Interviewer: An arginine stands at one end of this site, next to a stretch of leucines and other hydrophobic residues. It belongs to our target, the 70 kDa peptidyl-prolyl isomerase from Sarcocystidae, or possibly one domain of it.

The target sequence is: MERQQQIAESLRSKTWNEKLQWGLDTKNLGNSLYQQKKFTEAINAYQDCLLALDLGSTADQQEAAQRQLQIPAVLNLAACMLATKKYHRCKALCNVVLDLEPQSLKAIFRRALANFHLGELEEATQDLQRAYAMCGGRRPCETDEEFSATQQNLKEKLTTKSHSLLSTNSEKEQPTGVFCNAEDREKFLRKVNYYLHAISQQQTRYAKACQNMFSEGCLESSGGSGTQACKTGKLQLERLPNQVSSMFPLTLFKCSKCSFCARRAEKVE

The starting design, a 79-residue minibinder, is: MSEEERRRREREDIEYFDKLRFYLVELNKARIAYRKSGGSGDAEEKYKKEVKEIQQRAQYQFRELMAELDAEDEEEEEE

The two are predicted to dock like this:
Amino acid sequence: MERQQQIAESLRSKTWNEKLQWGLDTKNLGNSLYQQKKFTEAINAYQDCLLALDLGSTADQQEAAQRQLQIPAVLNLAACMLATKKYHRCKALCNVVLDLEPQSLKAIFRRALANFHLGELEEATQDLQRAYAMCGGRRPCETDEEFSATQQNLKEKLTTKSHSLLSTNSEKEQPTGVFCNAEDREKFLRKVNYYLHAISQQQTRYAKACQNMFSEGCLESSGGSGTQACKTGKLQLERLPNQVSSMFPLTLFKCSKCSFCARRAEKVE
Amino acid sequence: MSEEERRRREREDIEYFDKLRFYLVELNKARIAYRKSGGSGDAEEKYKKEVKEIQQRAQYQFRELMAELDAEDEEEEEE
């Protein structure tokens, strides 16, 4: 777009700090628009802040720009795609984040929701189970040692794709540092369980429909569109309440000491 | 025709996201390789050059994609 070219040209003369600050200010504008449910304008703002493509030439500058601006902006753009029901786009954006940060809870959760709405229930379940375990979904009576072992195994699975013979143990400890407190963590786990339950209900309804067909001789009646729907497995998911802006708050993971939950991000709900 | 237009716009957005993904992943690979090398002065200069090349390539590809999208929009308006 001509607007995007003008933005790119205006940024060319700026210093690294000025480009990063402009990007952060533009992302914050997107956050404000998102809270007002002006999703088209929010999408434009998040795309605009990603035009700062030459953010530094040192490894530290590149990491800082990626951590502070680029990954959060892509995640917020994915939340916009969920809010506007563009689920394929949401998956694509979440995959971008997961290639860079395989342990991104927001990306995993938003990809799960996109797959849930697309009817990809197995993939959605896998991601929801990963998010549950990563957020400290401790089983009853699980010891601290057993819990720590589970978290370490999940961390290893999430990072086996990373090419790191020299993988830094500086790495991140647990996603548990993402939440400001136990209440926020429990709210997230309840959302995960809500969708796991919704998937289970859809699978139960599908199984019951197939059983009723075979038990009642529906195969003999030959005419039913319900018969074809059951045979093809095209039972549709039951619709969930359409509260798109409340489903995916930009501040889903709040923590005053975590880059995800920086105080600049406002709570959405 | 509205459905076909919607599918085209979705493909165009996916192409934009793919180019952004390629850019971010290439920068990440270059940074990891640099840190593995220990960050000597020669390795640092090679890293800075590689990053600049990746950034310039991404800016060029993004500009070309936007120009293709603008041309398609103009053709639709003329119909």
């Amino acid at each position: 777009m001509e607007r995007q070219q003008q933005i790119a040209e205006s940024l060319r003369s700026k210093t690294w700090n000025e480009k990063l600050q402009w990007g952060l200010d533009t992302k914050n504008l997107g956050n404000s628009l998102y809270q007002q449910k002006k999703f088209t304008e929010a999408i434009n703002a998040y795309q605009d802040c990603l035009l700062a493509l030459d953010l530094g030439s040192t490894a530290d500058q590149q990491e800082a720009a990626q951590r502070q601006l680029q990954i959060p902006a892509v995640l917020n753009l994915a939340a916009c795609m969920l809010a506007t029901k563009k689920y394929h786009r949401c998956k694509a954006l979440c995959n971008v984040v997961l290639d860079l940060e395989p342990q991104s809870l927001k990306a995993i959760f938003r990809r799960a929701l996109a797959n849930f709405h697309l009817g990809e229930l197995e993939e959605a379940t896998q991601d929801l189970q990963r998010a549950y375990a990563m957020c400290g979904g401790r089983r009853p009576c699980e010891t601290d040692e057993e819990f720590s072992a589970t978290q370490q195994n999940l961390k290893e699975k999430l990072t086996t794709k990373s090419h790191s013979l020299l993988s830094t143990n500086s790495e991140k400890e647990q996603p548990t540092g993402v939440f400001c407190n136990a209440e926020d963590r429990e709210k997230f786990l309840r959302k995960v369980n809500y969708y796991l339950h919704a998937i289970s209900q859809q699978q139960t309804r599908y199984a019951k429909a197939c059983q009723n067909m075979f038990s009642e001789g529906c195969l003999e009646s030959s005419g039913g569109s319900g018969t074809q729907a059951c045979k093809t497995g095209k039972l549709q998911l039951e619709r969930l309440p359409n509260q798109v802006s409340s489903m995916f708050p930009l501040t889903l993971f709040k923590c005053s000491k975590c880059s995800f939950c920086a105080r600049r991000a406002e709570k959405v709900e | 025709m509205s459905e076909e237009e919607r599918r085209r716009r979705e493909r165009e957005d996916i192409e934009y996201f793919d180019k952004l993904r390629f850019y971010l992943v290439e920068l990440n690979k270059a940074r990891i390789a640099y840190r593995k090398s220990g960050g000597s002065g020669d390795a640092e200069e090679k890293y800075k050059k590689e990053v600049k090349e990746i950034q310039q390539r991404a800016q060029y590809q993004f500009r070309e994609l936007m120009a293709e999208l603008d041309a398609e929009d103009e053709e639709e308006e003329e119909e």

How do they meet?

Designer: That arginine, target R89, forms a salt bridge with binder D13. The binder's first helix runs from there past target V96 and L100 to D60 and E63, while its second helix lies near target L53. All structures and effects here are computed, by comparing predicted interfaces, and none is measured. Each round is compared with the best design so far, the reference, and mutations are always in the binder.

Interviewer: What does V51D do, in the second helix?

Designer: It is predicted to be very harmful. The valine rests against target Q62, and with aspartate no reliable complex emerges. A charge is probably costly in a partly enclosed spot suited to a nonpolar group.

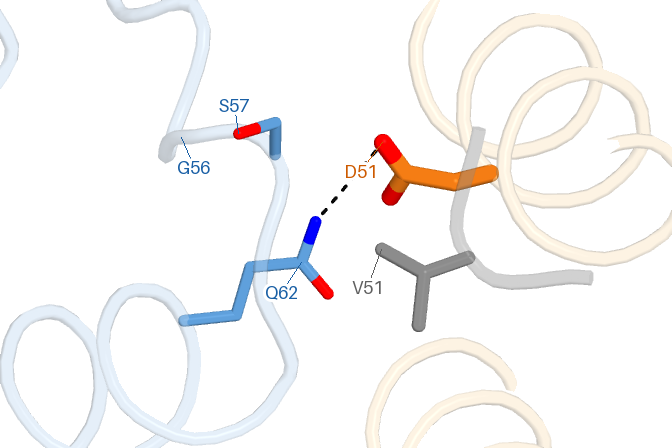
V51D near target G56, S57 and Q62, with the old side chain in gray, the new one in orange and target residues in blue. Throughout, dashed lines are the polar contacts of just the one model drawn; the discussion ignores those that don't recur across predictions.

Interviewer: And R35Q with D70L, one in each helix?

Designer: The pair is predicted to be harmful. Binder R35 forms salt bridges with target D60 and E63, whereas glutamine finds no lasting partner. Position 70 moves from target M1 to I43, and other contacts shift. Losing the charge pairing may matter, but the mutations aren't separated.

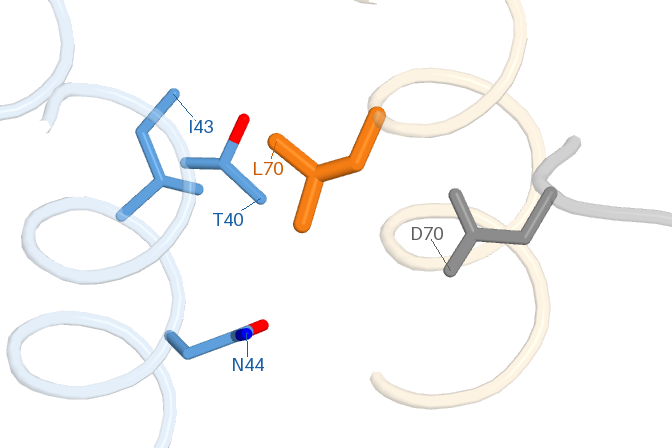
D70L near target T40, I43 and N44, with the old binder laid onto the new pose.

Interviewer: What about D13A and L24K, both in the first helix?

Designer: They are predicted to be very harmful, leaving the binder without a dependable placement. Alanine cannot keep the salt bridge to target R89, and lysine brings a charge where leucine meets target L100. Either could be responsible.

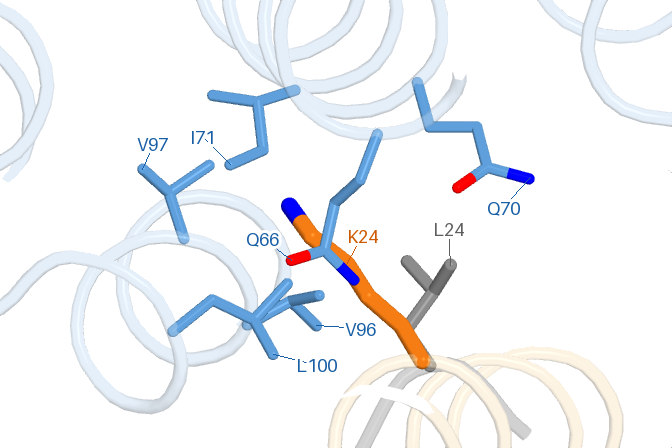
L24K near target Q66, Q70, V96 and L100, with the variant laid onto the earlier design's pose.

Interviewer: How does F17Y fare, in the same helix?

Designer: On this reference it is predicted to be harmful. The phenylalanine lies against target R89, A92 and L93, and the tyrosine version's placement is uncertain. The only addition is a hydroxyl, and the contacts don't explain its cost.

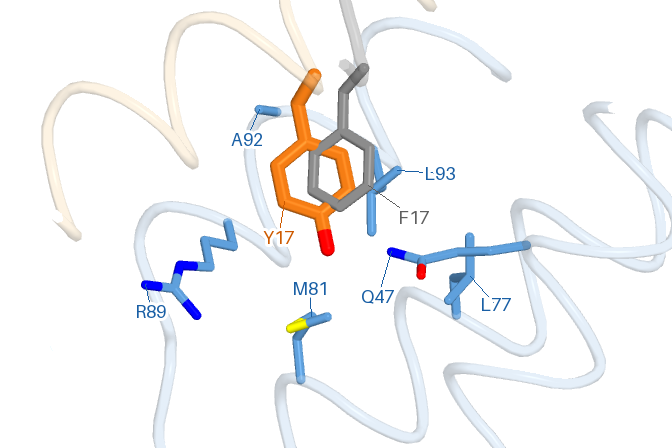
F17Y near target L77, M81, R89, A92 and L93.

Interviewer: Next come E10Y in the first helix and V51P in the second.

Designer: Together they are predicted to be very harmful. Binder E10 only grazes target H88 and R89, V51 meets target Q62, and the variant has no convincing fit. Proline lacks the backbone hydrogen a helix needs, making it a suspect, though tyrosine isn't cleared.

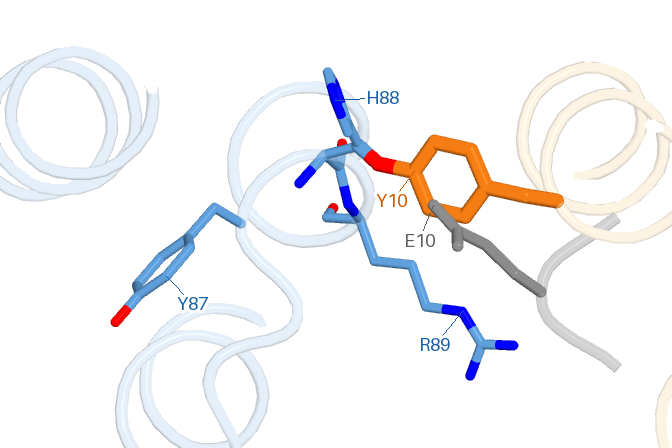
E10Y near target Y87, H88 and R89.

Interviewer: And I14E with Y47M, again one per helix?

Designer: That combination is predicted to be very harmful, with no trustworthy complex. Binder I14 just brushes target H88 and A92, while Y47 leans on target A59. Adding charge at one and removing a ring at the other could each disturb packing, including between the binder's own helices.

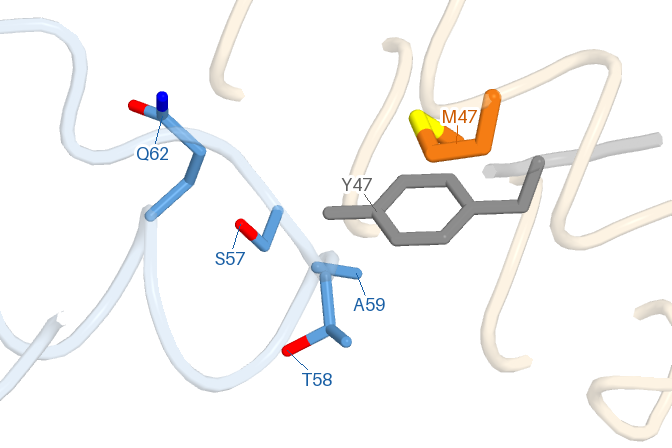
Y47M near target S57, T58, A59 and Q62.

Interviewer: What happens with R21H and L27M in the first helix?

Designer: These are predicted to be helpful. Histidine keeps the arginine's contact with target V96 and replaces its salt bridge to D99 with a hydrogen bond. Methionine settles against target Q62, which leucine hardly reaches, perhaps because an unbranched chain adapts more easily. Neither gets sole credit, and both enter the reference.

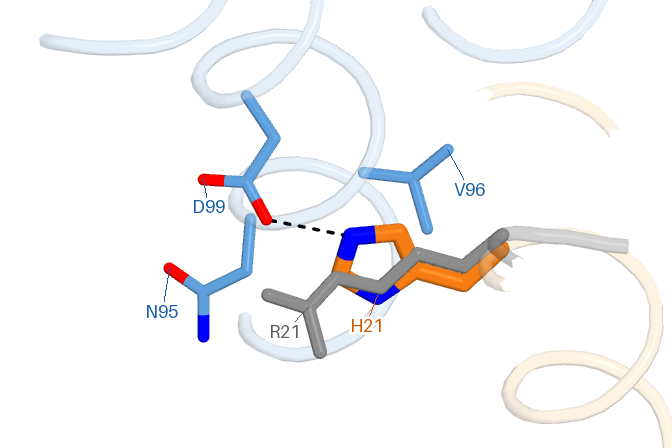
R21H near target N95, V96 and D99.

Interviewer: Then R9N and Y23A, also in the first helix?

Designer: The pair is predicted to be very harmful, and the binder's position becomes unclear. In this reference, binder R9 only skims target R89, as Y23 does target L53, D54 and Q70. Such light contacts explain little, though removing a whole aromatic ring may leave a gap.

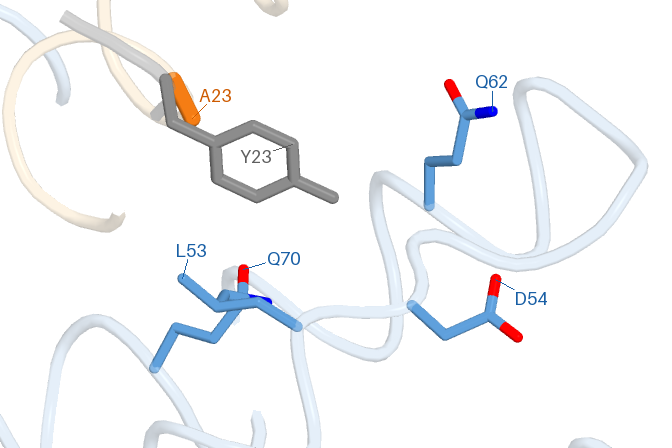
Y23A near target L53, D54, Q62 and Q70.

Interviewer: What about Y16N alone, in that helix?

Designer: It too is predicted to be very harmful. The tyrosine makes only glancing contact with target Q47, yet asparagine yields no reliable complex. I infer that the ring's bulk matters, and asparagine is also a poor helix former.

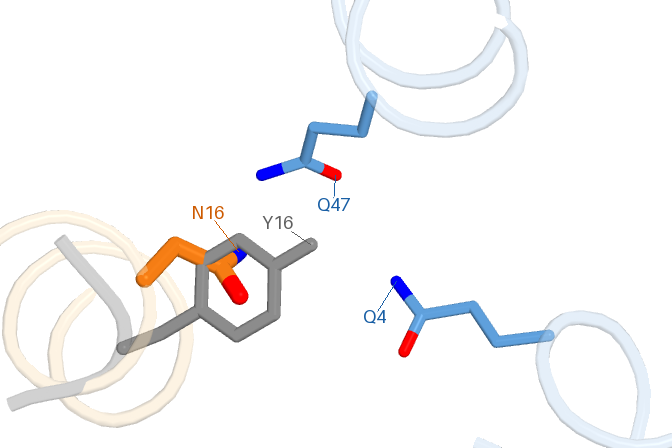
Y16N near target Q4 and Q47, with the variant laid onto the earlier design's pose.

Interviewer: And N28R, further along?

Designer: This one is predicted to be helpful, and joins the reference. Asparagine simply rests on target L100. Arginine keeps that contact and adds hydrogen bonds to target Q66 and the L100 backbone. Its long stem and polar tip seem suited to a hydrophobic patch with a polar rim.

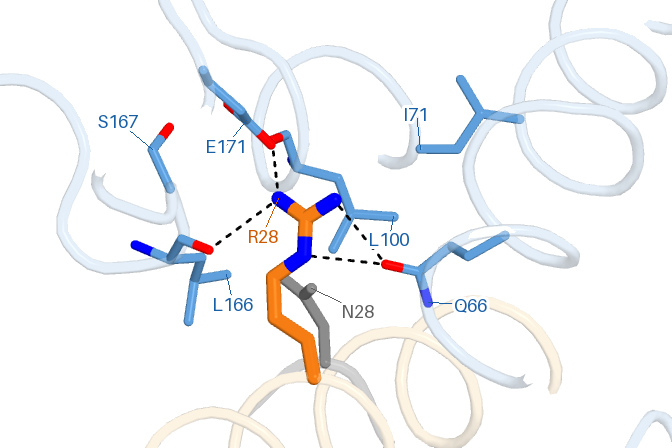
N28R near target Q66, L100, L166 and E171.

Interviewer: How about V25A in the first helix with Y47K in the second?

Designer: They are predicted to be very harmful, with no dependable fit. Binder V25 sits at the fringe of target D99 and L100, and Y47 covers target T58 and A59. Both replacements of Y47 accompany large setbacks, which suggests its ring matters, but each comes with another mutation.

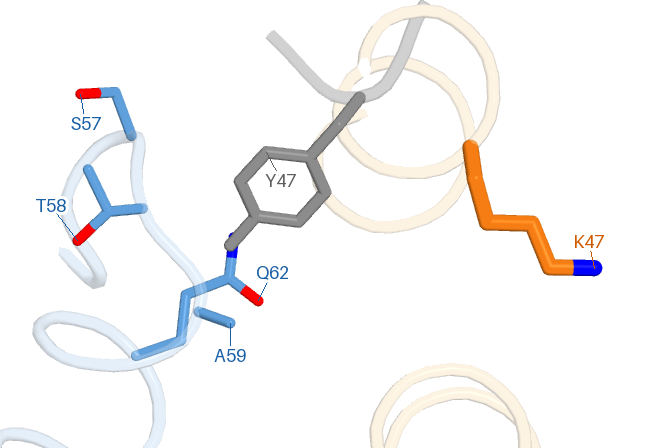
Y47K near target S57, T58, A59 and Q62.

Interviewer: And L24F with D70P, one in each helix?

Designer: Those are predicted to be very harmful. Phenylalanine keeps the leucine's contacts with target Q70 and L100 and reaches V74 and V96, but the hydrogen bond from its backbone to target Q66 disappears, as does the one from binder R28. Proline gives up a hydrogen bond to the target M1 backbone. The ring may crowd the site, or proline may distort the helix. Touching more residues doesn't guarantee a better design.

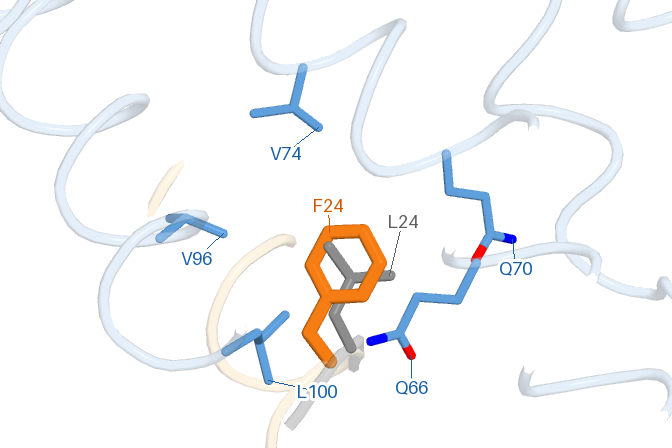
L24F near target Q66, Q70, V74, V96 and L100.

Interviewer: What do Y16W and K29L do in the first helix?

Designer: Together they are predicted to be helpful, so both go into the reference. Tryptophan lies against target Q47, L50 and L51, where tyrosine scarcely reaches the first two. Leucine meets target loop residue L166, whereas lysine has no regular partner. Nearby, binder R31 gains a salt bridge to target E171, and binder I32 meets T168. Better hydrophobic coverage is a plausible cause, from either mutation or both.

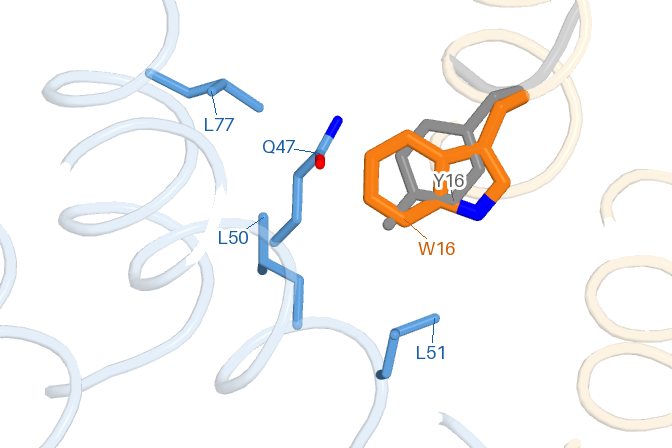
Y16W near target Q47, L50, L51 and L77.

Interviewer: What about F17Y with Y34S, in the same helix?

Designer: The combination is predicted to be very harmful, and no convincing complex forms. In the reference, binder F17 meets target R89 and L93, and Y34 meets target A59. Serine is probably too small to replace that ring, but this round alone cannot assign blame.

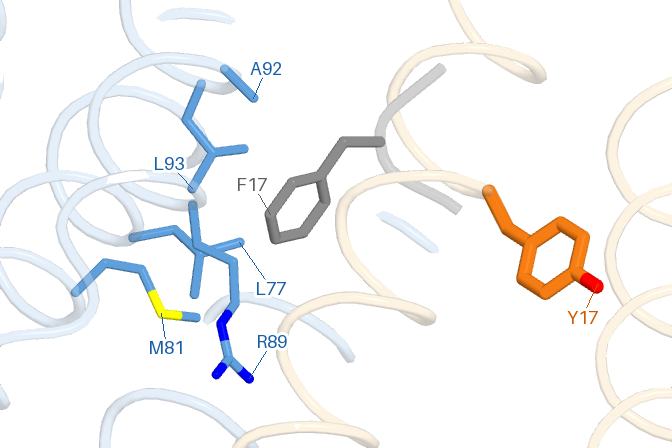
F17Y near target R89, A92 and L93, with the variant laid onto the earlier design's pose.

Interviewer: And E10L, near that helix's start?

Designer: It is predicted to be harmless, with no real gain, so the reference stays. Leucine lies against target H88 and R89 just as glutamate does, suggesting the charge is dispensable. Further away, binder R28 switches from target E171 to E101, and binder R31 and I32 lose their contacts with E171 and T168.

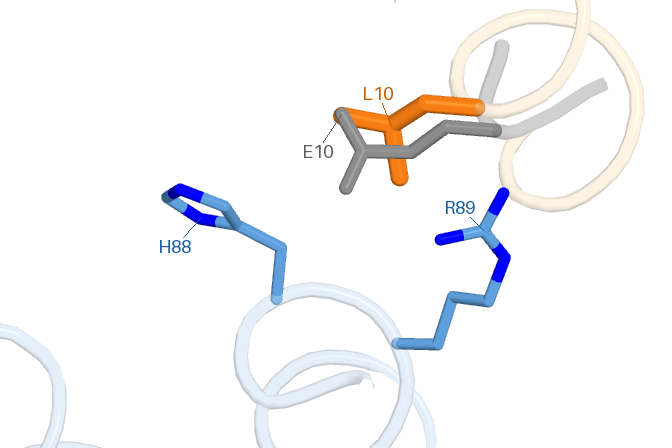
E10L near target H88 and R89.

Interviewer: What does F17Y do by itself on this reference?

Designer: Here it is predicted to be harmless, and the reference is unchanged. Tyrosine keeps the contacts with target R89 and L93. Binder E10 gains a salt bridge to R89, while several contacts with target L166 fade. So the earlier harm from F17Y depends on context, and the setback with Y34S points to the serine, alone or in combination.

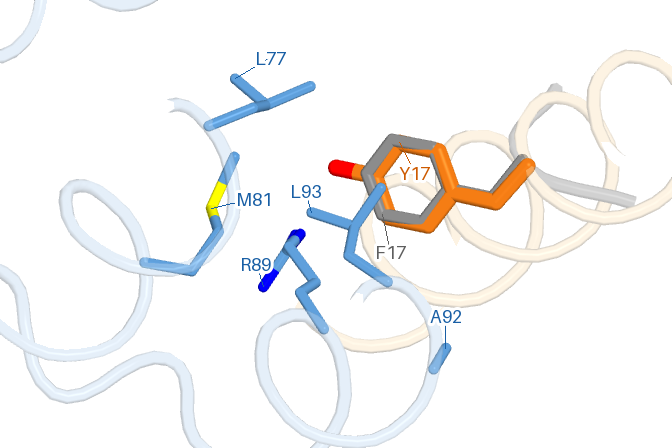
F17Y near target L77, M81, R89, A92 and L93.

Interviewer: Which design comes out best overall?

Designer: The one carrying Y16W, R21H, L27M, N28R and K29L. It is predicted to be far better than the start, with a confidently modelled interface, though real binding remains unknown.

Its sequence is: MSEEERRRREREDIEWFDKLHFYLVEMRLARIAYRKSGGSGDAEEKYKKEVKEIQQRAQYQFRELMAELDAEDEEEEEE

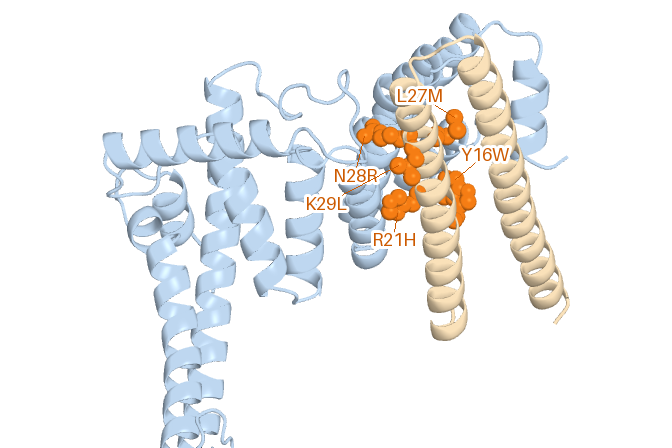
The whole final complex, with the target in pale blue, the binder in pale orange and side chains that differ from the start as orange spheres.

Interviewer: So what does this target want from a binder?

Designer: The predictions favor a first helix that mixes hydrophobic coverage with polar anchors. They favor a large aromatic at binder 16 over target L50 and L51, and a long arginine at 28 reaching target Q66 and L100. The best design also has histidine at 21 for target D99, methionine at 27 for Q62 and leucine at 29 for L166, though these arrive in pairs of mutations.

It keeps phenylalanine at binder 17 against target L93, leucine at 24 against L100, and tyrosines at 23 beside L53 and at 34 and 47 around A59. Complementary charges flank these, with binder D13 facing target R89 and binder R35 facing D60 and E63. Support for most of these is indirect. Binder 10 tolerates leucine, and 17 tolerates tyrosine in the best design only.

The clearest things to avoid are a small polar residue at binder 16 and aspartate at 51. Paired mutations also argue against helix prolines, removing the tyrosine rings, and charge or extra bulk at 24. Contacts with the target's L166 loop look less essential, since some can go with little predicted effect.